The starting design is a 64-residue minibinder that lays its helix against an SRPBCC domain-containing protein from Streptomyces. Nothing here has been tested in an assay: the structures and all changes in binding come from a model's predictions.

Target sequence: MPEDTLQPHGFTVHRTYPATTQEVFDAFLAVYGPQPEEWVLESQLDLRPGGRWWLRFAPPGVEPFTEDRRLTVVDPPGLLRYTARIDAPGNPAYETDVTLELTATPDGQTRLALTQTGFPDSELARIFEENWPGVLELAAQRLA

Starting binder sequence: MRKDRIYIKLLGKEFQVDVLVDEEKGKVKILDIEPLDPNETVTDSDKYFIGFLVFFNQFKIINR

The predicted pose of the binder on its target:
């Protein structure tokens, strides 16, 4: 445990979609579009390298909070990379790095790989890893 | 609607979470959160993480 306190923790999750890489890329962005009746109260996106992606979230039962992202790589349809500042109540803020990779499969589907790193401990990383399949399911619902 | 009880482990604590499941709308509402260890409390940090876990896992909870 002490040897791991200075190393960032992270994970990769995977999902395949029956859609093109451009369609999946657009669906991923749209999951974080304004949806005040659901969970995204506000979304401001400057989709370019160095741009900001500012989000205000309020899932049912959760007080509104913001997430501040900075885009570092914007290479549609196959690659998006951004930092995300995590500022959860009662926890020190920390910055993570998110990489979204989309690869066309031979049968015309898209394989998504999402990697997030920079968590200060493994339990925080596991919480986010458990949540990502739900986010990716929201993308799938937009593609249906 | 259906009442259900789920158990969530977070950051060394375990919680009993009572929920109301709206199967028609596909939504889950948290009714109550209690720690399994009576010497623990439910903090704002716990509510934040539990709220997101329930939200992003609604379809699993609905289909239990």
């Amino acid at each position: 445990m002490p040897e791991d306190t200075l190393q960032p923790h992270g994970f990769t999750v995977h999902r395949t979609y029956p859609a093109t890489t451009q369609e999946v890329f657009d669906a991923f962005l749209a999951v974080y579009g304004p949806q005040p009746e659901e969970w995204v109260l506000e979304s401001q996106l400057d989709l370019r390298p160095g741009g900001r992606w500012w989000l205000r979230f309020a899932p049912p039962g959760v007080e509104p909070f913001t997430e501040d992202r900075r885009l570092t790589v914007v290479d549609p349809p196959g690659l998006l990379r951004y930092t995300a500042r995590i500022d959860a109540p009662g926890n020190p803020a920390y910055e993570t790095d998110v990489t979204l990779e989309l690869t066309a499969t031979p049968d015309g589907q898209t394989r998504l790989a999402l990697t997030q790193t920079g968590f200060p401990d493994s339990e925080l990383a596991r919480i986010f890893e458990e949540n990502w399949p739900g986010v990716l399911e929201l993308a799938a619902q937009r593609l249906a | 609607m259906r009442k259900d009880r789920i158990y969530i482990k977070l950051l060394g604590k375990e919680f009993q979470v009572d929920v109301l499941v709206d199967e028609e709308k596909g939504k889950v509402k948290i009714l109550d959160i209690e720690p399994l260890d009576p010497n623990e409390t439910v903090t704002d940090s716990d509510k934040y993480f539990i709220g997101f876990l329930v939200f992003f896992n609604q379809f699993k909870i609905i289909n239990r």

The binder's helix presents a row of aromatic side chains. Tyr48 rests on the target's Phe65, Ala88 and Pro89, and Phe49 on its Leu124 and Ile127. The binder's Phe52, Phe55 and Phe56 gather around the target's Trp39. At the edges, the binder's Leu10 and Leu11 meet the target's Ile127, Ser45 hydrogen-bonds to the target's Pro89 backbone and Asn91, and Lys27 forms a salt bridge with the target's Glu38.

Every substitution is in the binder and is made on the running best, initially the starting design.

## Trial 1

What does D44E/L53N do in the binder's helix?

Result: Predicted affinity increases, and both substitutions are carried forward. Leu53 only grazes the target's Ile127, Glu130 and Asn131, whereas Asn53 hydrogen-bonds to Asn131. An amide plausibly suits this partly polar patch. Position 44 stays peripheral, though its contribution cannot be separated.

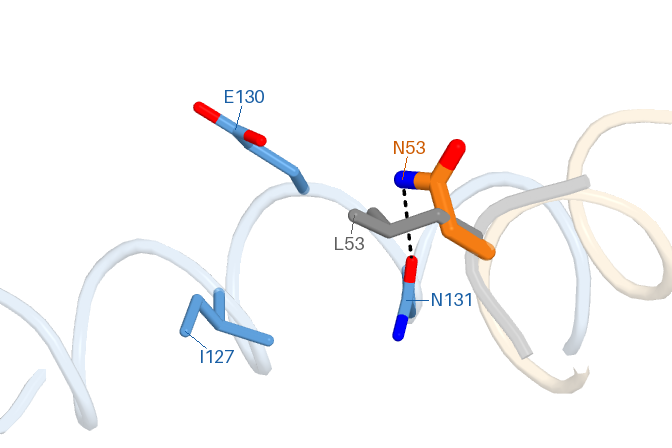
L53N beside the target's Ile127, Glu130 and Asn131, with the old side chain gray, the new one orange and target residues blue. Only one of the repeated predictions is pictured each time, with dashes for its possible hydrogen bonds; a bond that most other predictions lack is treated as absent in the text.

## Trial 2

How does K27Y/F55Y fare, with tyrosines in the third strand and the helix?

Result: The pair is computed to be strongly unfavorable, with no reliable pose. Tyr27 cannot reproduce lysine's salt bridge to the target's Glu38. Tyr55 adds a hydroxyl to a ring that lay against the target's Trp39, Pro59 and Pro60. Either could be costly.

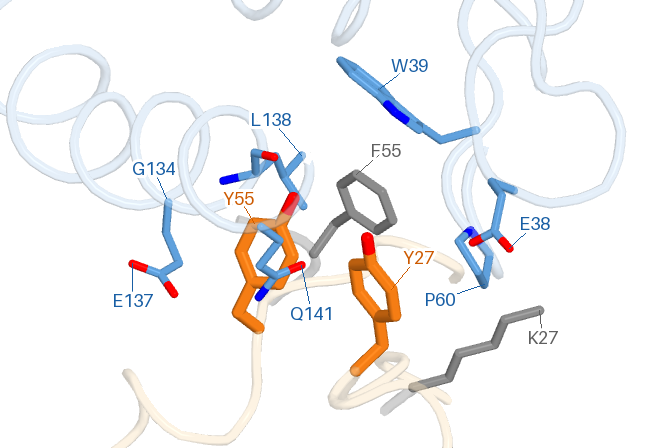
K27Y/F55Y laid onto the earlier design's pose, near the target's Glu38, Trp39 and Pro60.

## Trial 3

What happens with N53I/F55Y, both in the helix?

Result: Predicted affinity decreases sharply, and the model cannot place the binder confidently. Isoleucine lacks the amide that bonded to the target's Asn131. F55Y now appears in two large losses, which makes it suspect without isolating it.

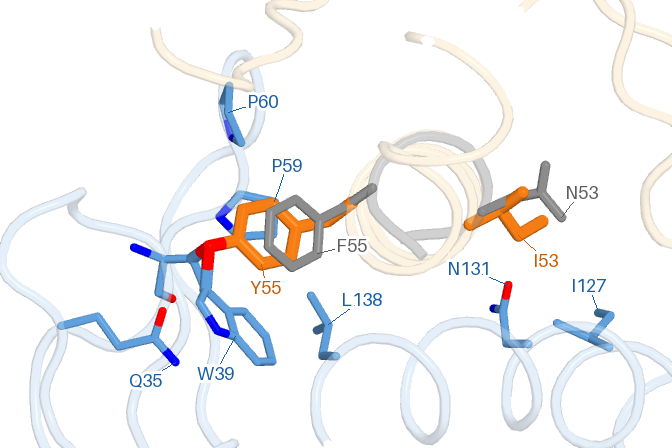
N53I/F55Y with the target's Trp39, Pro59, Pro60 and Asn131.

## Trial 4

What about two leucines late in the helix, N57L/F59L?

Result: This is computed to be highly unfavorable, and no dependable pose emerges. The binder's Asn57 lightly touched the target's Glu130 and Asn131, and its Phe59 leaned on the target's Glu137. These modest contacts do not explain so large a loss.

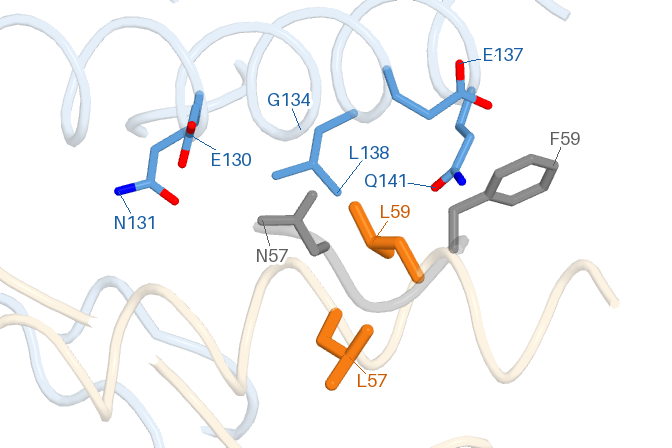
N57L/F59L near the target's Glu130, Asn131 and Glu137.

## Trial 5

How does the binder respond to L11H/F55S, in a loop and the helix?

Result: Predicted affinity decreases steeply, leaving the pose uncertain. Leu11 covered the target's Glu123, Leu124 and Ile127, while Phe55 covered its Trp39 and neighboring prolines. More polar replacements probably weaken both patches.

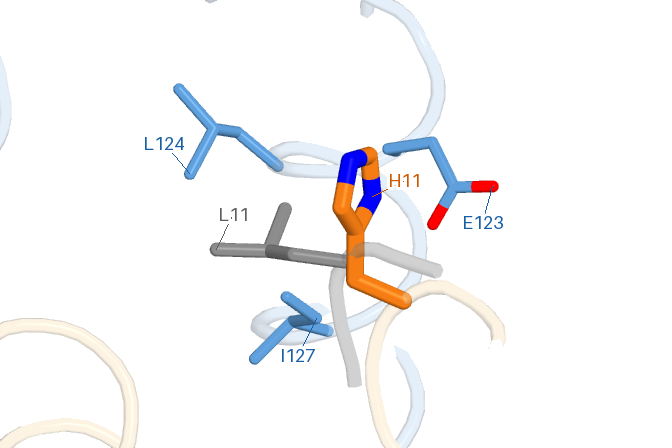
L11H beside the target's Glu123, Leu124 and Ile127.

## Trial 6

What follows from S45L/Y48Q, one helical turn apart?

Result: The pair is computed to be favorable and joins the running best. Leu45 trades serine's hydrogen bonds for packing against the target's Ala88 and Asn91. Gln48 keeps only the target's Phe65 among tyrosine's partners.

Elsewhere, the binder's Lys29 reaches the target's Gly61 and its Ile30 forms a backbone hydrogen bond with the target's Pro60, although its Asn53 loses the bond to the target's Asn131. Moving bulk from position 48 to 45 may let the binder settle differently.

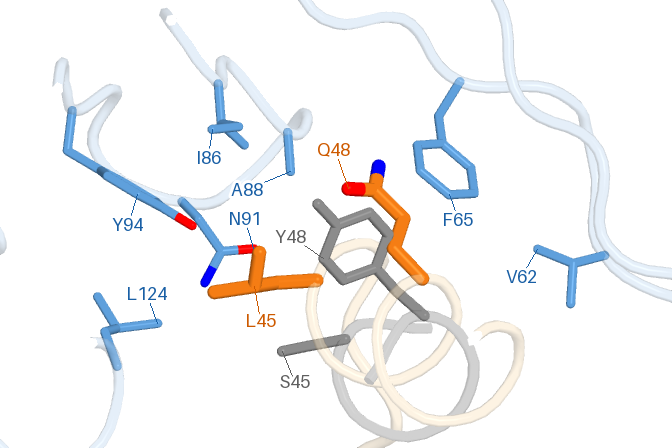
S45L/Y48Q with the target's Phe65, Ala88 and Asn91.

## Trial 7

What is the effect of two aliphatic side chains in the helix, Q48M/F55I?

Result: A large decrease in affinity is predicted. Met48 adds the target's Ile86 to its Phe65 contact, and Ile55 still reaches the target's Trp39. However, the binder's Lys27 loses its salt bridge and its Phe52 leaves the target's Pro59. Branched isoleucine may be a poor stand-in for a flat ring.

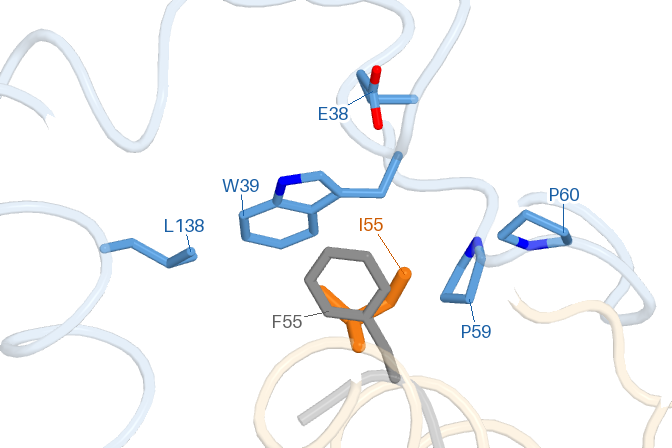
F55I near the target's Glu38, Trp39 and Pro59.

## Trial 8

How does L10F/Q48E, in the first strand and the helix, compare?

Result: Predicted affinity decreases. Phe10 touches the target's Leu124 as well as Ile127, but the binder's Leu11 loses its own Ile127 contact. Glu48 stays against the target's Phe65, where a charge may be less welcome than a neutral amide.

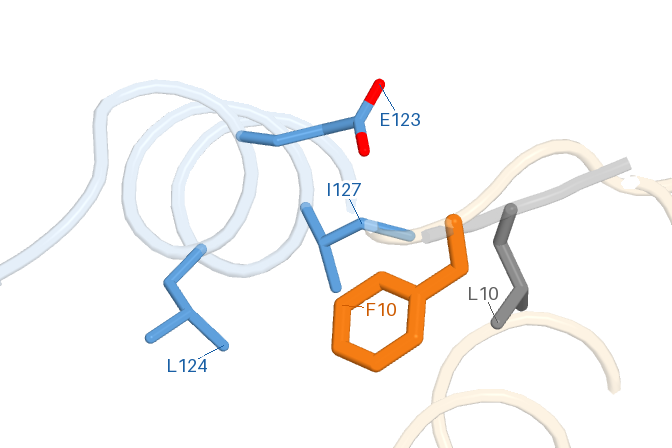
L10F beside the target's Glu123, Leu124 and Ile127.

## Trial 9

What comes of E34K/F49L, in the third strand and the helix?

Result: Predicted affinity increases, so the running best takes both substitutions. Leu49 keeps phenylalanine's contacts with the target's Leu124, Ile127 and Phe128. The binder's Asn53 gains contact with the target's Ile127 and a hydrogen bond to Glu130, while the backbone of its Leu45 bonds to the target's Asn91.

The smaller leucine may let the helix seat better. Position 34 has no steady contact before or after, but its charge reversal could matter against this acidic target.

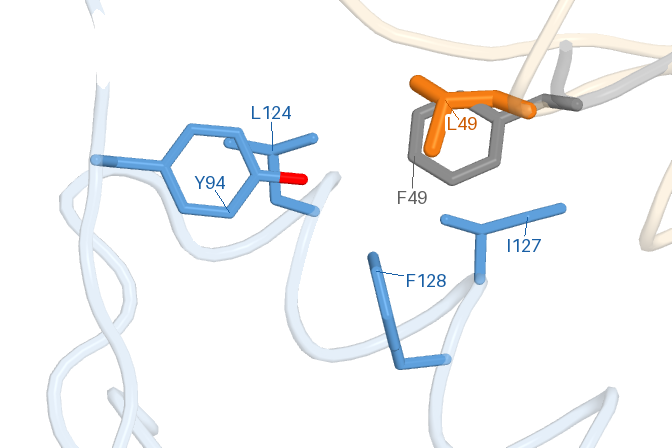
F49L among the target's Tyr94, Leu124, Ile127 and Phe128.

## Trial 10

What does L11K/G51M do to the loop and helix?

Result: The change is computed to be very unfavorable, without a trustworthy pose. Lysine puts a charge where leucine lay on the target's Leu124. Methionine adds bulk where glycine skimmed the target's Pro59 and Val62, perhaps crowding them.

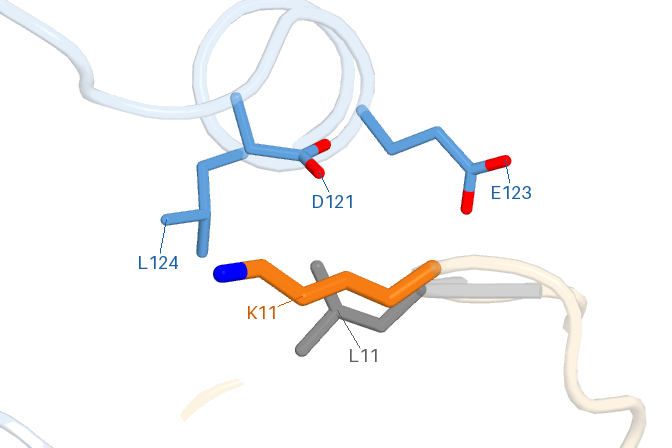
L11K laid onto the earlier design's pose, near the target's Asp121, Glu123 and Leu124.

## Trial 11

How does L11E/F52Y, also in the loop and helix, turn out?

Result: The pair is computed to be unfavorable. Glu11 gives up leucine's contacts and sits near the target's Asp121, where like charges should repel. Tyr52 keeps the target's Phe57 and Phe65 but loses Trp39 and Pro59, suggesting that the hydroxyl fits poorly. The binder's Lys27 salt bridge also disappears.

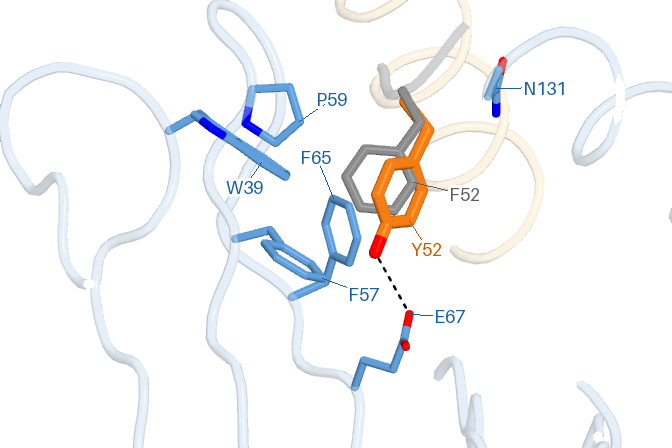
F52Y among the target's Trp39, Phe57, Pro59 and Phe65.

## Trial 12

What happens when the helix takes L45A/N53Y?

Result: Predicted affinity is about unchanged, and the running best stays. Ala45 still meets the target's Ala88 and Asn91, adds Gly90, and shifts its backbone bond from Asn91 to Pro89. Tyr53 loses asparagine's hydrogen bonds to the target's Glu130 and Asn131. Either those bonds are dispensable or the new contacts compensate.

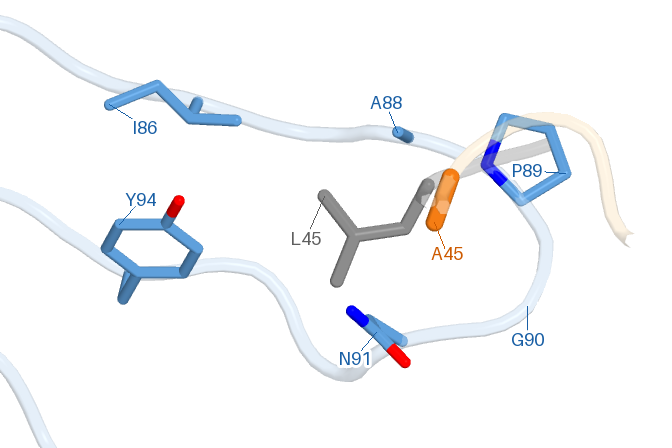
L45A beside the target's Ala88, Pro89, Gly90 and Asn91.

## Trial 13

What does restoring two starting residues, L45S/Q48Y, do?

Result: Predicted affinity decreases markedly. Ser45 only brushes the target loop that leucine pressed against. Tyr48 touches the target's Phe65 and Ile86, but the binder's Ile30 loses its backbone bond to the target's Pro60. This agrees with trial 6, again without separating the positions.

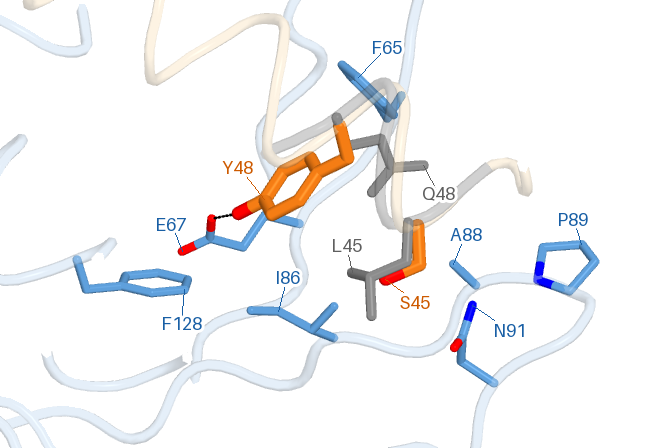
L45S/Q48Y with the target's Phe65, Ile86, Ala88 and Asn91.

## Trial 14

How does L45F/Q48G fare at the same positions?

Result: It is computed to be strongly unfavorable. Phe45 retains contact with the target's Ala88 and Asn91 but lacks the backbone bond. Gly48 abandons the target's Phe65 and may destabilize the helix. The binder's Lys27 and Lys29 also lose their contacts.

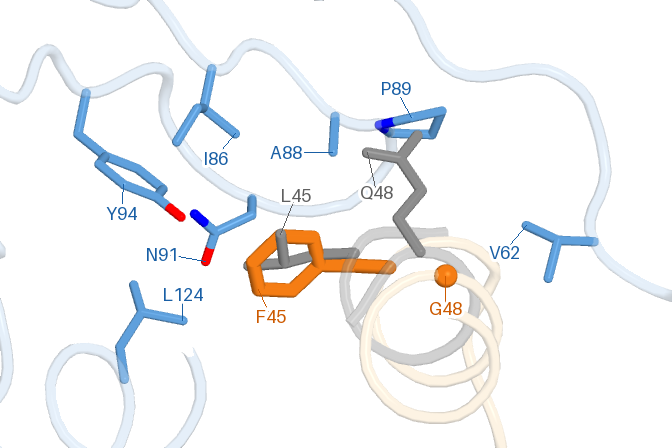
L45F/Q48G near the target's Val62, Ala88 and Asn91.

## Trial 15

What about polar-for-polar exchanges in the helix, Q48S/N53Q?

Result: A steep decrease in affinity is predicted. Ser48 seems too short to cover the target's Phe65. Gln53 keeps the bond to the target's Glu130 but loses Asn131 and Ile127. The binder's Lys29 also leaves the target's Pro60 and Gly61.

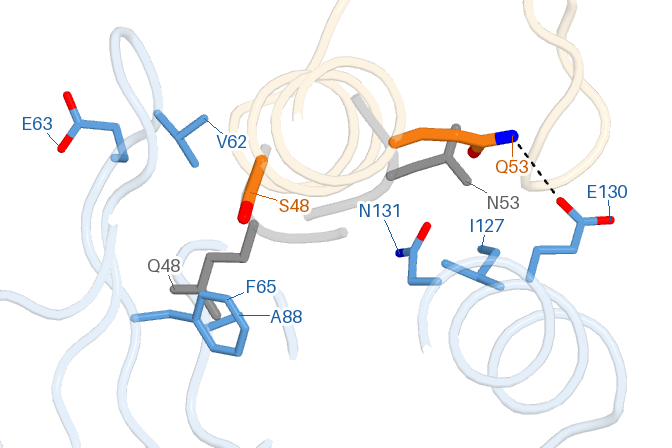
Q48S/N53Q with the target's Phe65, Ile127, Glu130 and Asn131.

## Trial 16

What is the effect of E44R/N53F in the helix?

Result: Predicted affinity decreases greatly. Arg44 only grazes the target's Pro89, on which glutamate rested, and Phe53 cannot bond to the target's Glu130 or Asn131. Since Tyr53 also lost those bonds in a neutral trial, their loss may not be the whole explanation.

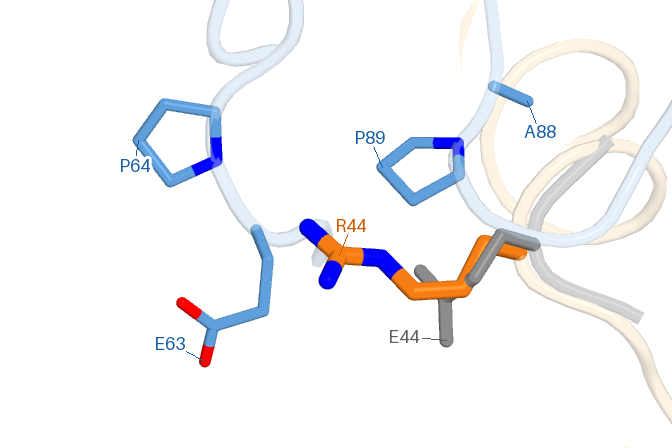
E44R near the target's Glu63, Ala88 and Pro89.

## Trial 17

How does I30H/G51M, in the third strand and the helix, compare?

Result: The pair is computed to be highly unfavorable. Met51 reaches the target's Trp39, Pro59 and Phe65, but His30 loses isoleucine's backbone bond to the target's Pro60. The binder's Lys29 loses contact too. Methionine may wedge the strand away, though histidine could also be responsible.

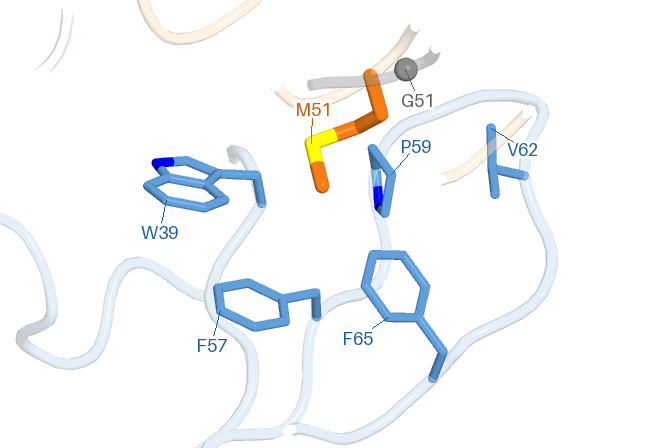
G51M among the target's Trp39, Pro59, Val62 and Phe65.

## Trial 18

What follows from larger helix side chains, Q48W/F56Y?

Result: Predicted affinity decreases sharply. Trp48 spreads from the target's Phe65 across Ile86 to Pro89, and Tyr56 keeps all of phenylalanine's partners. Yet the binder's Leu49 leaves the target's Leu124, and its Asn53 leaves the target's Ile127. The added bulk may displace the helix.

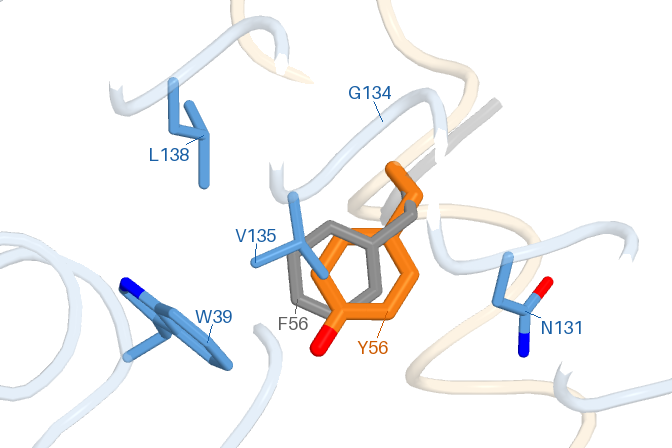
F56Y with the target's Trp39, Asn131, Gly134, Val135 and Leu138.

## Trial 19

What does L10I/F56H do in the first strand and the helix?

Result: The change is computed to be roughly neutral and is not kept. Ile10 gains contact with the target's Ile127. His56 holds the target's Trp39, Asn131 and Val135 but loses Gly134 and Leu138. The gain and loss may cancel.

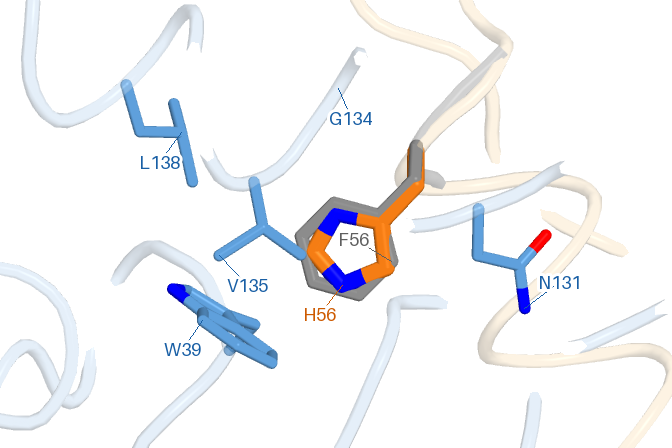
F56H with the target's Trp39, Asn131, Gly134, Val135 and Leu138.

## The overall best

The best design comes from trial 9 and carries E34K/D44E/S45L/Y48Q/F49L/L53N. Its predicted affinity is far higher than that of the start, and its interface is modelled with confidence.

Final binder sequence: MRKDRIYIKLLGKEFQVDVLVDEEKGKVKILDIKPLDPNETVTELDKQLIGFNVFFNQFKIINR

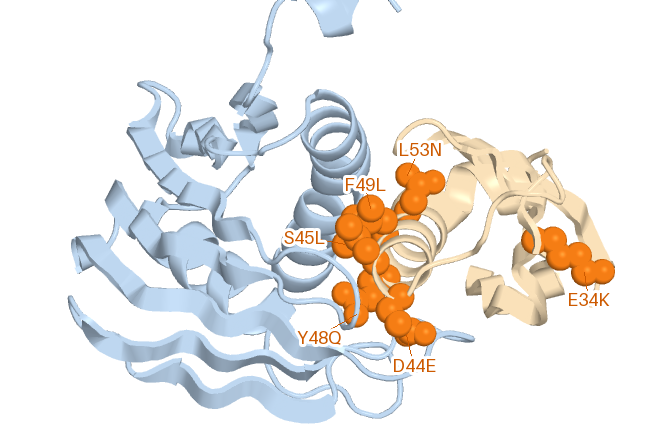
The whole final complex, with the target pale blue, the binder pale orange and side chains that differ from the start as orange spheres.

## What this target wants

Because every trial changes two positions, these preferences are inferences. The predictions favor phenylalanines at binder positions 52 and 55 around the target's Trp39, with a third ring at 56, where histidine appears tolerable. They favor leucine at 49 against the target's Leu124, Ile127 and Phe128, and leucine at 11 beside the target's Leu124.

Along the rest of the binder's helix, they favor leucine or perhaps alanine at 45 against the target's Ala88 and Asn91, glutamine at 48 on the target's Phe65, and glycine at 51. Asparagine at 53 suits the target's Glu130 and Asn131, though tyrosine passes alongside Ala45. At the rim, the favored design keeps its Lys27 salt bridge to the target's Glu38 and its Ile30 backbone bond to the target's Pro60.

The predictions argue against replacing the binder's Phe55, putting polar or charged residues at 11, placing methionine at 51, or making 48 aromatic, tiny or acidic. Extra contacts at one position often come with losses elsewhere, so the modelled fit of the whole binder is the better guide.